User: Which surface of the target does this nanobody cover?
The target is a head-to-tail connector complex protein from unclassified Caudoviricetes: MVSRVGSNQFSKRLRLRKEKFEGASERMLKDAATAALEVMAANTPVDTSRALSNWLVTRDGPSSDYIEAHTPGKRGSTASMSLADTLALGRAEIEMFDMSRDADLFITNNTPYLRYNNGSTLTLLGQQAAKSALVGAKLFS
The starting nanobody is: QVQLQESGGGLVQAGGSLRLSCAVSGITSSDYAMYWYRQAPGKQRELVAIITAGGITKYADSAKGRFTISRDNTKNTVYLQMDNLKPEDTAVYYCNADVDFIYYWGQGTQVTVSS

Modelled complex:
Amino acid sequence: MVSRVGSNQFSKRLRLRKEKFEGASERMLKDAATAALEVMAANTPVDTSRALSNWLVTRDGPSSDYIEAHTPGKRGSTASMSLADTLALGRAEIEMFDMSRDADLFITNNTPYLRYNNGSTLTLLGQQAAKSALVGAKLFS
Amino acid sequence: QVQLQESGGGLVQAGGSLRLSCAVSGITSSDYAMYWYRQAPGKQRELVAIITAGGITKYADSAKGRFTISRDNTKNTVYLQMDNLKPEDTAVYYCNADVDFIYYWGQGTQVTVSS
Repeated sequence: MVSRVGSNQFSKRLRLRKEKFEGASERMLKDAATAALEVMAANTPVDTSRALSNWLVTRDGPSSDYIEAHTPGKRGSTASMSLADTLALGRAEIEMFDMSRDADLFITNNTPYLRYNNGSTLTLLGQQAAKSALVGAKLFS
Repeated sequence: QVQLQESGGGLVQAGGSLRLSCAVSGITSSDYAMYWYRQAPGKQRELVAIITAGGITKYADSAKGRFTISRDNTKNTVYLQMDNLKPEDTAVYYCNADVDFIYYWGQGTQVTVSS
């Protein structure tokens, strides 16, 4: 399938730029990105698991991919496995972020219906989760 | 009461191999990903490898080509095969599972690689 670059109107994305997080450590940025991914994935409707599987983390620009579900299936029967795999793959990419080489972490979902109804709300929740993680870390560091 | 128990650590010469195991109890499902992390003295805990519930594996750059993660769902056990070990691999190795946003950690197993 030919993927389109991140100017697509139906994509939703969250960009975490290291330059916007003055004073944040690499670990703090990784924790913020993880918090955002978890909230967005956990609140994704799971009718076919495909939307859930499309929370994709990248370092070199927003993903233009729209992939098949990690574990295809009906509501409830495969959602926990698709959620676990979405989180695992995203955490791996986040943990590979290197402040000396990377400028950004992108969390992107190109599922068409998320753009229209749920995607905007989900990315706002992700932004709030990332901000809360950074504020908490600064208060306790 | 999910519990993770690592085993297989020890002292090994550089260039040698070890196989770590992580047995998961208190859950009968395999619908979770498993992770290996390590923490060297004075350093932050870092990811080494993951295996997804669907069996996809990923590795940190420091582990690629030398370490292999695998799982046996009939035994609810994950493994880390470590080959061509180097002194910089010396660390406490932890397994981790994310089950419904609850992170379960093992107690860790020490791996020491002598030159």

Reply: It mainly covers a helical stretch from target S80 to E95, where nonpolar A88, L89 and A92 lie among charged D85, R91 and E95. Numbering runs sequentially along each chain, without an antibody scheme. All structures and outcomes here are computed, so real binding may differ. Each candidate carries substitutions in the nanobody and is compared with the template, the best design so far.

User: Y35 packs against target A88 and R91, while Y103 hydrogen-bonds to target E38 and rests on R91. Is Y35P/Y103W a gain-of-affinity change?

Reply: No, predicted affinity falls, and no reliable pose emerges. Proline may disturb the strand beneath CDR1, and tryptophan lacks tyrosine's hydroxyl.

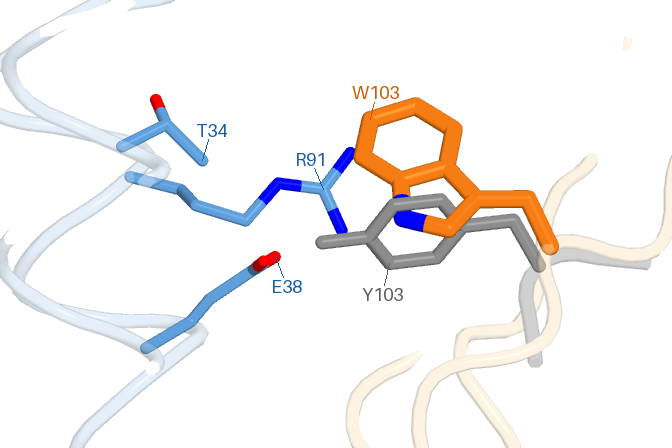
Y103W overlaid on the template's pose near target T34, E38 and R91, with the old side chain gray, the new one orange and target residues blue. Throughout, dashed lines are the polar contacts of just the one model drawn; some don't hold up in repeat predictions, and the text doesn't count them.

User: T52 touches target D85 and L89, and the G54 backbone bonds to D85. My colleague thinks T52Y/G54I binds more poorly than the template. Is that true?

Reply: The prediction agrees, and the pose is uncertain. The CDR2 turn may need glycine's flexibility, or the added bulk may crowd the helix.

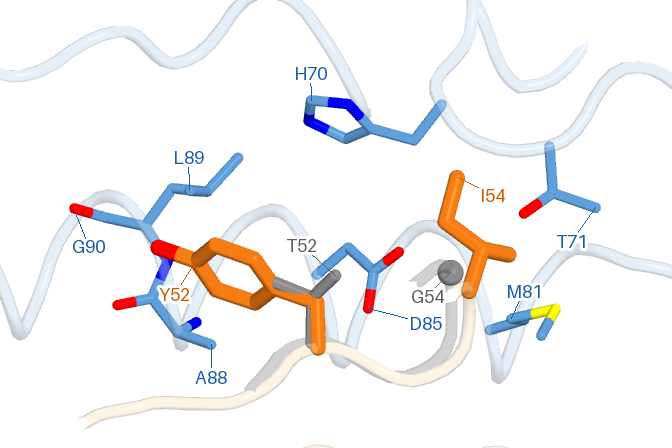
T52Y/G54I overlaid on the template's pose near target H70, D85 and L89.

User: N96 hydrogen-bonds to target R91, and F101 lies against target E38, A42, L83 and L87. How would N96I/F101I change the interaction?

Reply: It is expected to weaken it, leaving no dependable pose. Isoleucine can neither accept arginine's hydrogen bond nor offer a broad aromatic face, and either loss could matter.

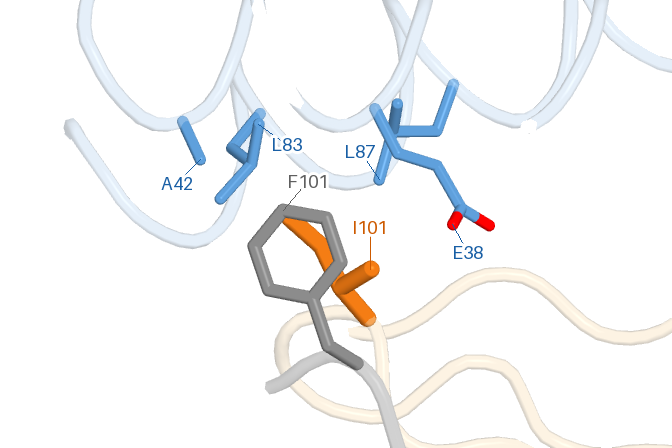
F101I overlaid on the template's pose near target E38, A42, L83 and L87.

User: Is T52R/Y103W likely to be harmful? It alters the threonine on target D85 and L89 and the tyrosine on target E38 and R91.

Reply: Yes, it is predicted to hurt, and the placement is unclear. Arginine could in principle pair with D85, but may be too long here. Y103W again has a partner, so its own effect is unknown.

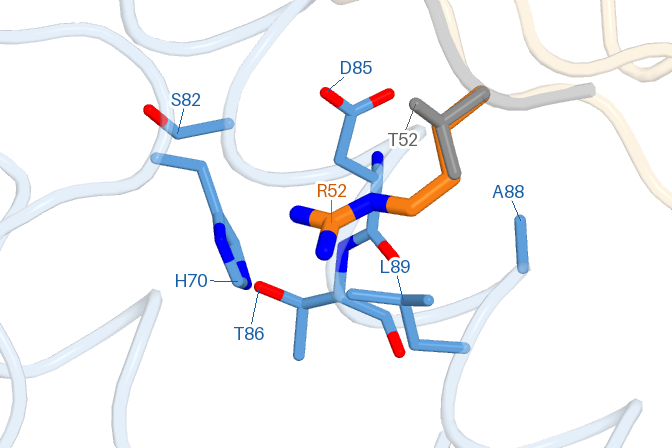
T52R overlaid on the template's pose near target H70, D85 and L89.

User: I50 sits on target A88, L89 and A92, and the A53 backbone bonds to D85. I56 and Y59 graze target L89 and M96, respectively. Does I50E/A53R/I56V/Y59W gain affinity?

Reply: No, modelled affinity drops, with no trustworthy pose. Burying glutamate against a nonpolar patch is one plausible cost among the four substitutions.

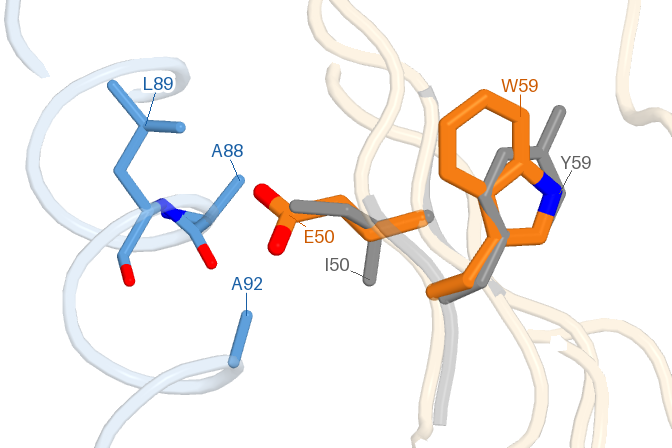
I50E and Y59W overlaid on the template's pose near target A88, L89 and A92.

User: T52L/N96E replaces the threonine against target D85 and L89 and the asparagine bonded to target R91. Is my colleague right to expect poorer binding?

Reply: Yes, according to the prediction, which finds no settled pose. Leucine beside L89 and glutamate beside R91 both look chemically reasonable, so the cause is unclear.

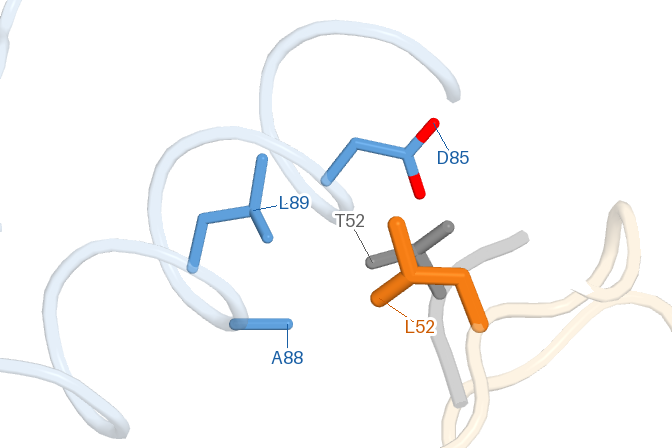
T52L beside target D85, A88 and L89.

User: D31 contacts target S80 and M81, I50 covers the nonpolar patch, A53 bonds to target D85, and D98 lies near the like-charged target E38. What would D31Y/I50W/A53E/D98E do?

Reply: It would weaken predicted binding, and the pose is doubtful. Tryptophan may overfill the space, while glutamate at 53 could repel D85.

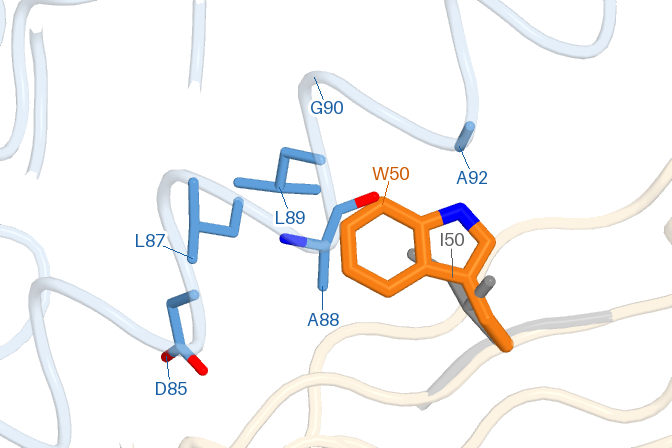
I50W overlaid on the template's pose near target A88, L89 and A92.

User: Is I50N/A53N likely to harm binding, given that I50 rests on target A88, L89 and A92 and A53 bonds to D85?

Reply: Yes, harm is predicted, without a convincing pose. An amide at 50 probably finds no polar partner on that patch, though A53N may contribute.

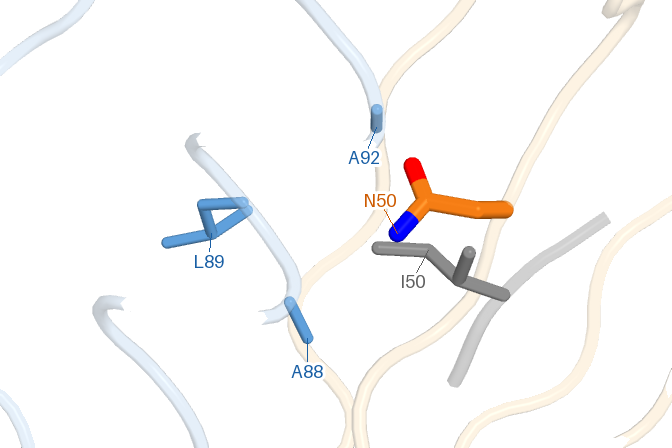
I50N beside target A88, L89 and A92.

User: T52 meets target D85 and L89, and K58 also leans on L89. Does T52I/K58R raise affinity?

Reply: Yes, predicted affinity improves greatly, and this becomes the template. I52 keeps both contacts and adds target H70, while R58 stays on L89. Isoleucine preserves threonine's branching near the backbone but is nonpolar, which may suit this spot.

The pose also shifts. Nanobody L47 reaches target M96, and nanobody D61 forms a salt bridge with target R59, though nanobody K64 brings a like charge close. Y35 and Y37 let go of target R91, and F101 leaves target E38.

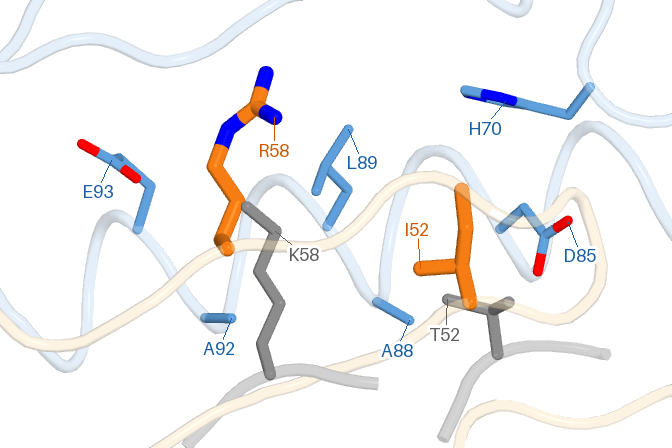
T52I/K58R among target H70, D85, L89 and E93.

User: I52 now touches target H70, D85 and L89, and Y59 skims target M96. My colleague expects I52T/Y59F to bind more poorly. Do you agree?

Reply: Yes, modelled binding is far weaker. T52 loses H70, while F59 still skims M96. The pose moves, restoring Y35 on target A88 and Y103 on target R91, but breaking the D61 salt bridge and a Y37 hydrogen bond to target E95. Since R58 remains, this points to I52 as important, although Y59F prevents a clean test.

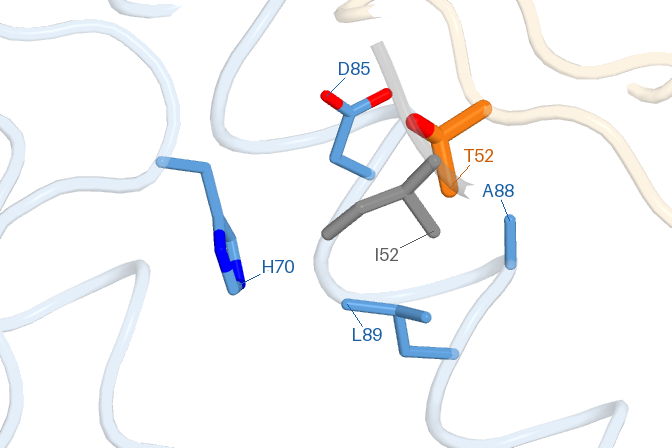
I52T beside target H70, D85 and L89.

User: How would I52P/Y103V affect the interaction? I52 has those same three neighbors, and Y103 has no lasting contact in this template.

Reply: It is predicted to weaken it sharply, with no reliable pose. Proline may bend CDR2 and shorten its reach toward target H70.

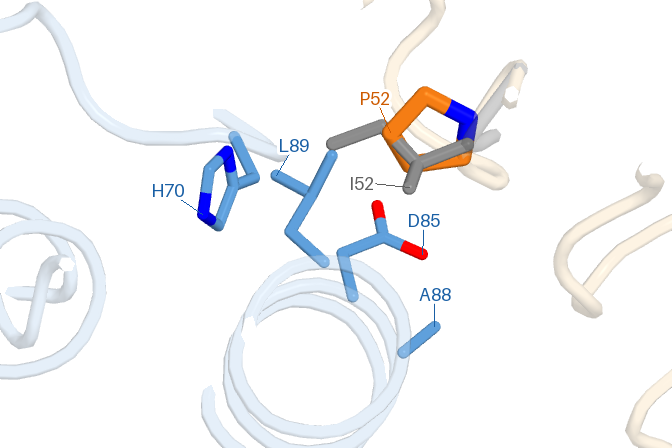
I52P beside target H70, D85 and L89.

User: I50 packs against target A88 and A92, and A53 bonds through its backbone to target D85. Is I50V/A53G likely to be harmful?

Reply: Yes, the expected loss is large, and the pose is unresolved. Valine may leave a gap over the alanines, and glycine may loosen the turn holding D85.

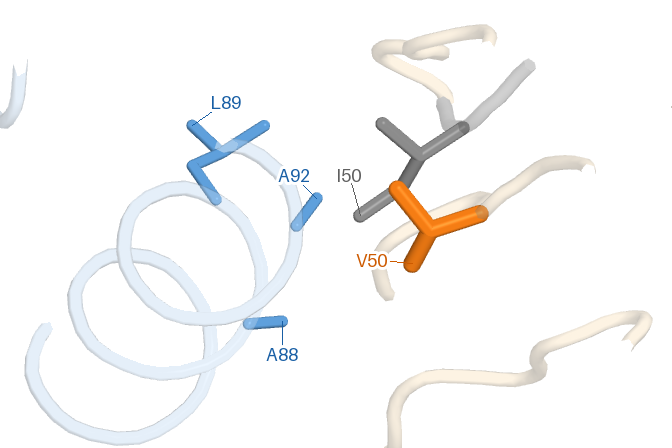
I50V beside target A88, L89 and A92.

User: Y35 now only brushes target A88, and D98 has no stable partner. Is Y35R/D98W a gain-of-affinity change?

Reply: Yes, computed affinity improves, making this the template. R35 touches target A92 and forms a salt bridge with E95, while W98 spreads over target L87, A88 and R91. I52 gains target A88, and D31 slips off target M81. The broad tryptophan ring plausibly covers helix surface that aspartate left unused.

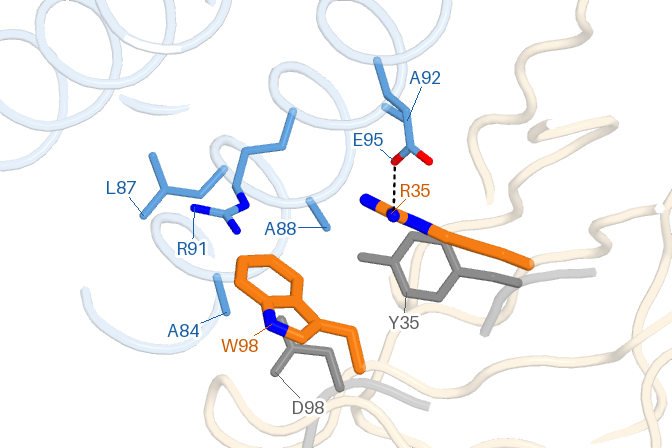
Y35R/D98W among target L87, A88, R91, A92 and E95.

User: D31, A33 and Y103 lightly touch target M81, A88 and R91, respectively, and the G54 backbone bonds to target D85. Does D31Q/A33S/G54N/Y103R bind more poorly, as my colleague suspects?

Reply: Yes, much more poorly in the prediction. N54 bonds to target H70 instead of D85, Q31 and S33 make only glancing contacts, and R103 has no steady partner. W98 also loses target L87 and A88, so the new bond probably fails to repay what is lost.

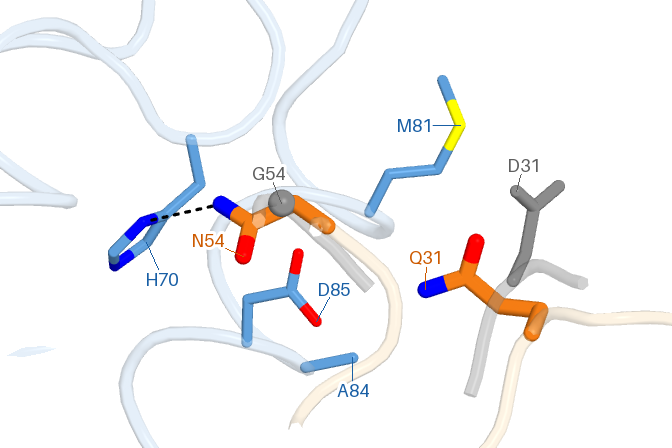
G54N and D31Q near target H70, M81, A84 and D85.

User: I50 covers target A88 and A92, R58 rests on target L89, and Y59 and Y103 graze target M96 and R91. What would I50P/R58K/Y59I/Y103I do to the interaction?

Reply: It is expected to weaken it severely, leaving the placement uncertain. Proline could distort the strand at 50, but no single substitution can be blamed.

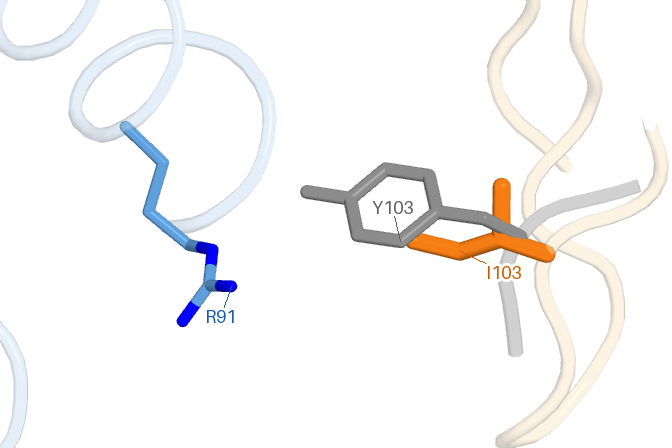
Y103I overlaid on the template's pose beside target R91.

User: D31 brushes target M81, R35 touches target A92 and pairs with E95, I56 packs against target L89, and V99 has no steady contact. Is D31N/R35I/I56L/V99F likely to be harmful?

Reply: No, it is predicted to help and becomes the template. N31 settles on M81, L56 lightly touches target I67, H70 and L89, and neither I35 nor F99 holds a contact. W98 trades target L87 for a hydrogen bond to the A84 backbone, F101 packs against target L83 and A84, and I52 leaves A88. Better seating of CDR3 may explain the gain, and the R35 salt bridge appears dispensable.

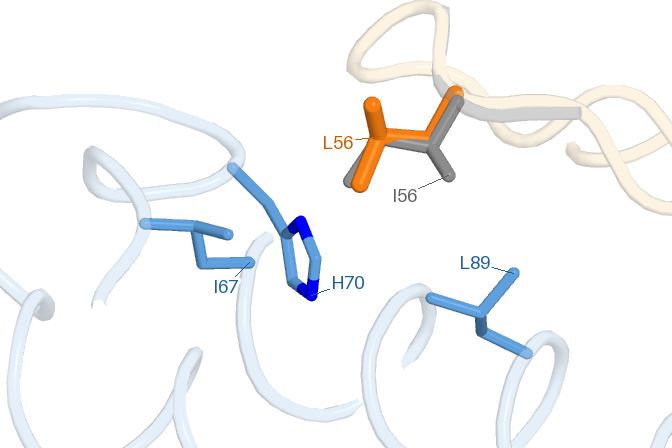
I56L near target I67, H70 and L89.

User: L56 skims target I67, H70 and L89, R58 leans on L89, Y59 grazes target M96, and F101 covers target L83 and A84. Does L56F/R58N/Y59I/F101T improve affinity?

Reply: No, predicted affinity drops steeply, with no dependable pose. The shorter residues at 58 and 101 may give up packing at both ends of the site.

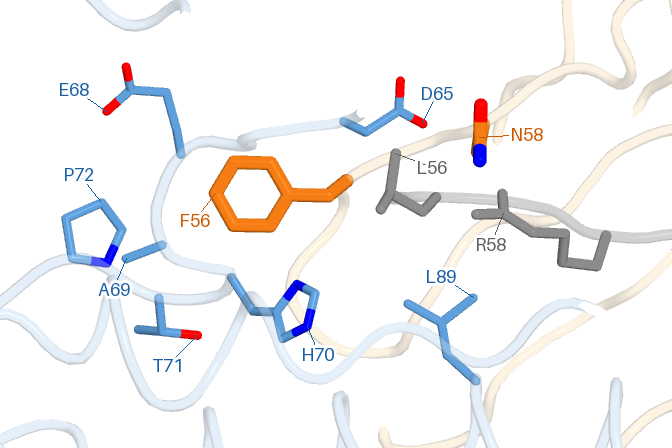
L56F and R58N near target E68, H70 and L89.

User: I52 touches target H70, D85 and L89, G54 bonds to D85, F101 covers target L83 and A84, and Y103 now hydrogen-bonds to target R91. Is my colleague right that I52M/G54L/F101Y/Y103F binds more poorly?

Reply: Yes, modelled binding is far poorer, and the pose is unclear. Leucine may strain the glycine turn, and F103 lacks the hydroxyl to bond with R91.

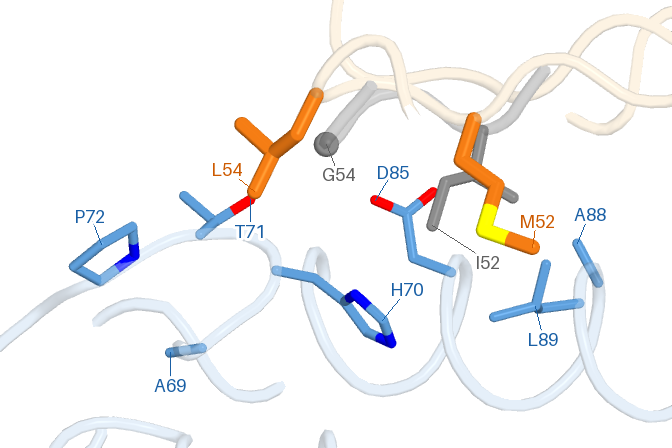
I52M and G54L overlaid on the template's pose near target H70, D85 and L89.

User: Which design comes out best, and what does this target want?

Reply: The best carries D31N/Y35I/T52I/I56L/K58R/D98W/V99F, with a confidently modelled interface and far stronger predicted binding than the start.
Its sequence is: QVQLQESGGGLVQAGGSLRLSCAVSGITSSNYAMIWYRQAPGKQRELVAIIIAGGLTRYADSAKGRFTISRDNTKNTVYLQMDNLKPEDTAVYYCNAWFDFIYYWGQGTQVTVSS

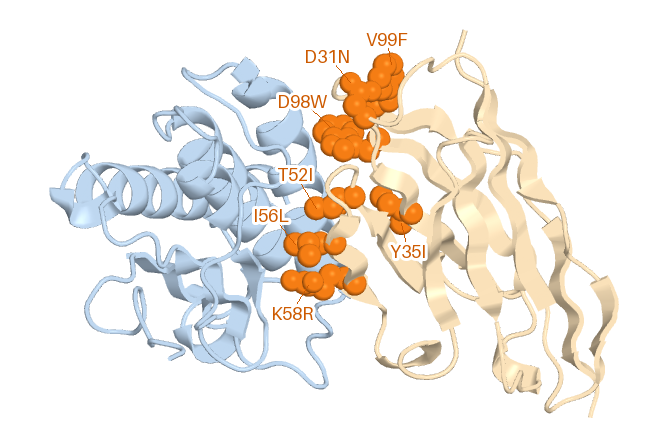
The final complex, with the target pale blue, the nanobody pale orange and side chains that differ from the start as orange spheres.

The predictions favor nonpolar cover along the helix: nanobody I50 over target A88 and A92, I52 against H70 and L89, and L47 against A92 and M96, with the long side chain of R58 also on L89. In CDR3 they favor aromatics, with W98 across target A84, A88 and R91 and F101 on L83 and A84.

Polar contacts surround this core. The nanobody's A53 and G54 backbone holds target D85, Y37 bonds to target E95, Y103 bonds to target R91, and D61 pairs with target R59 and R101.

The predictions argue against replacing I50, altering the A53 and G54 turn, or putting proline in these strands. At 52, only isoleucine appears in an improvement on threonine. Because substitutions always come in groups, these preferences for individual positions remain inferences.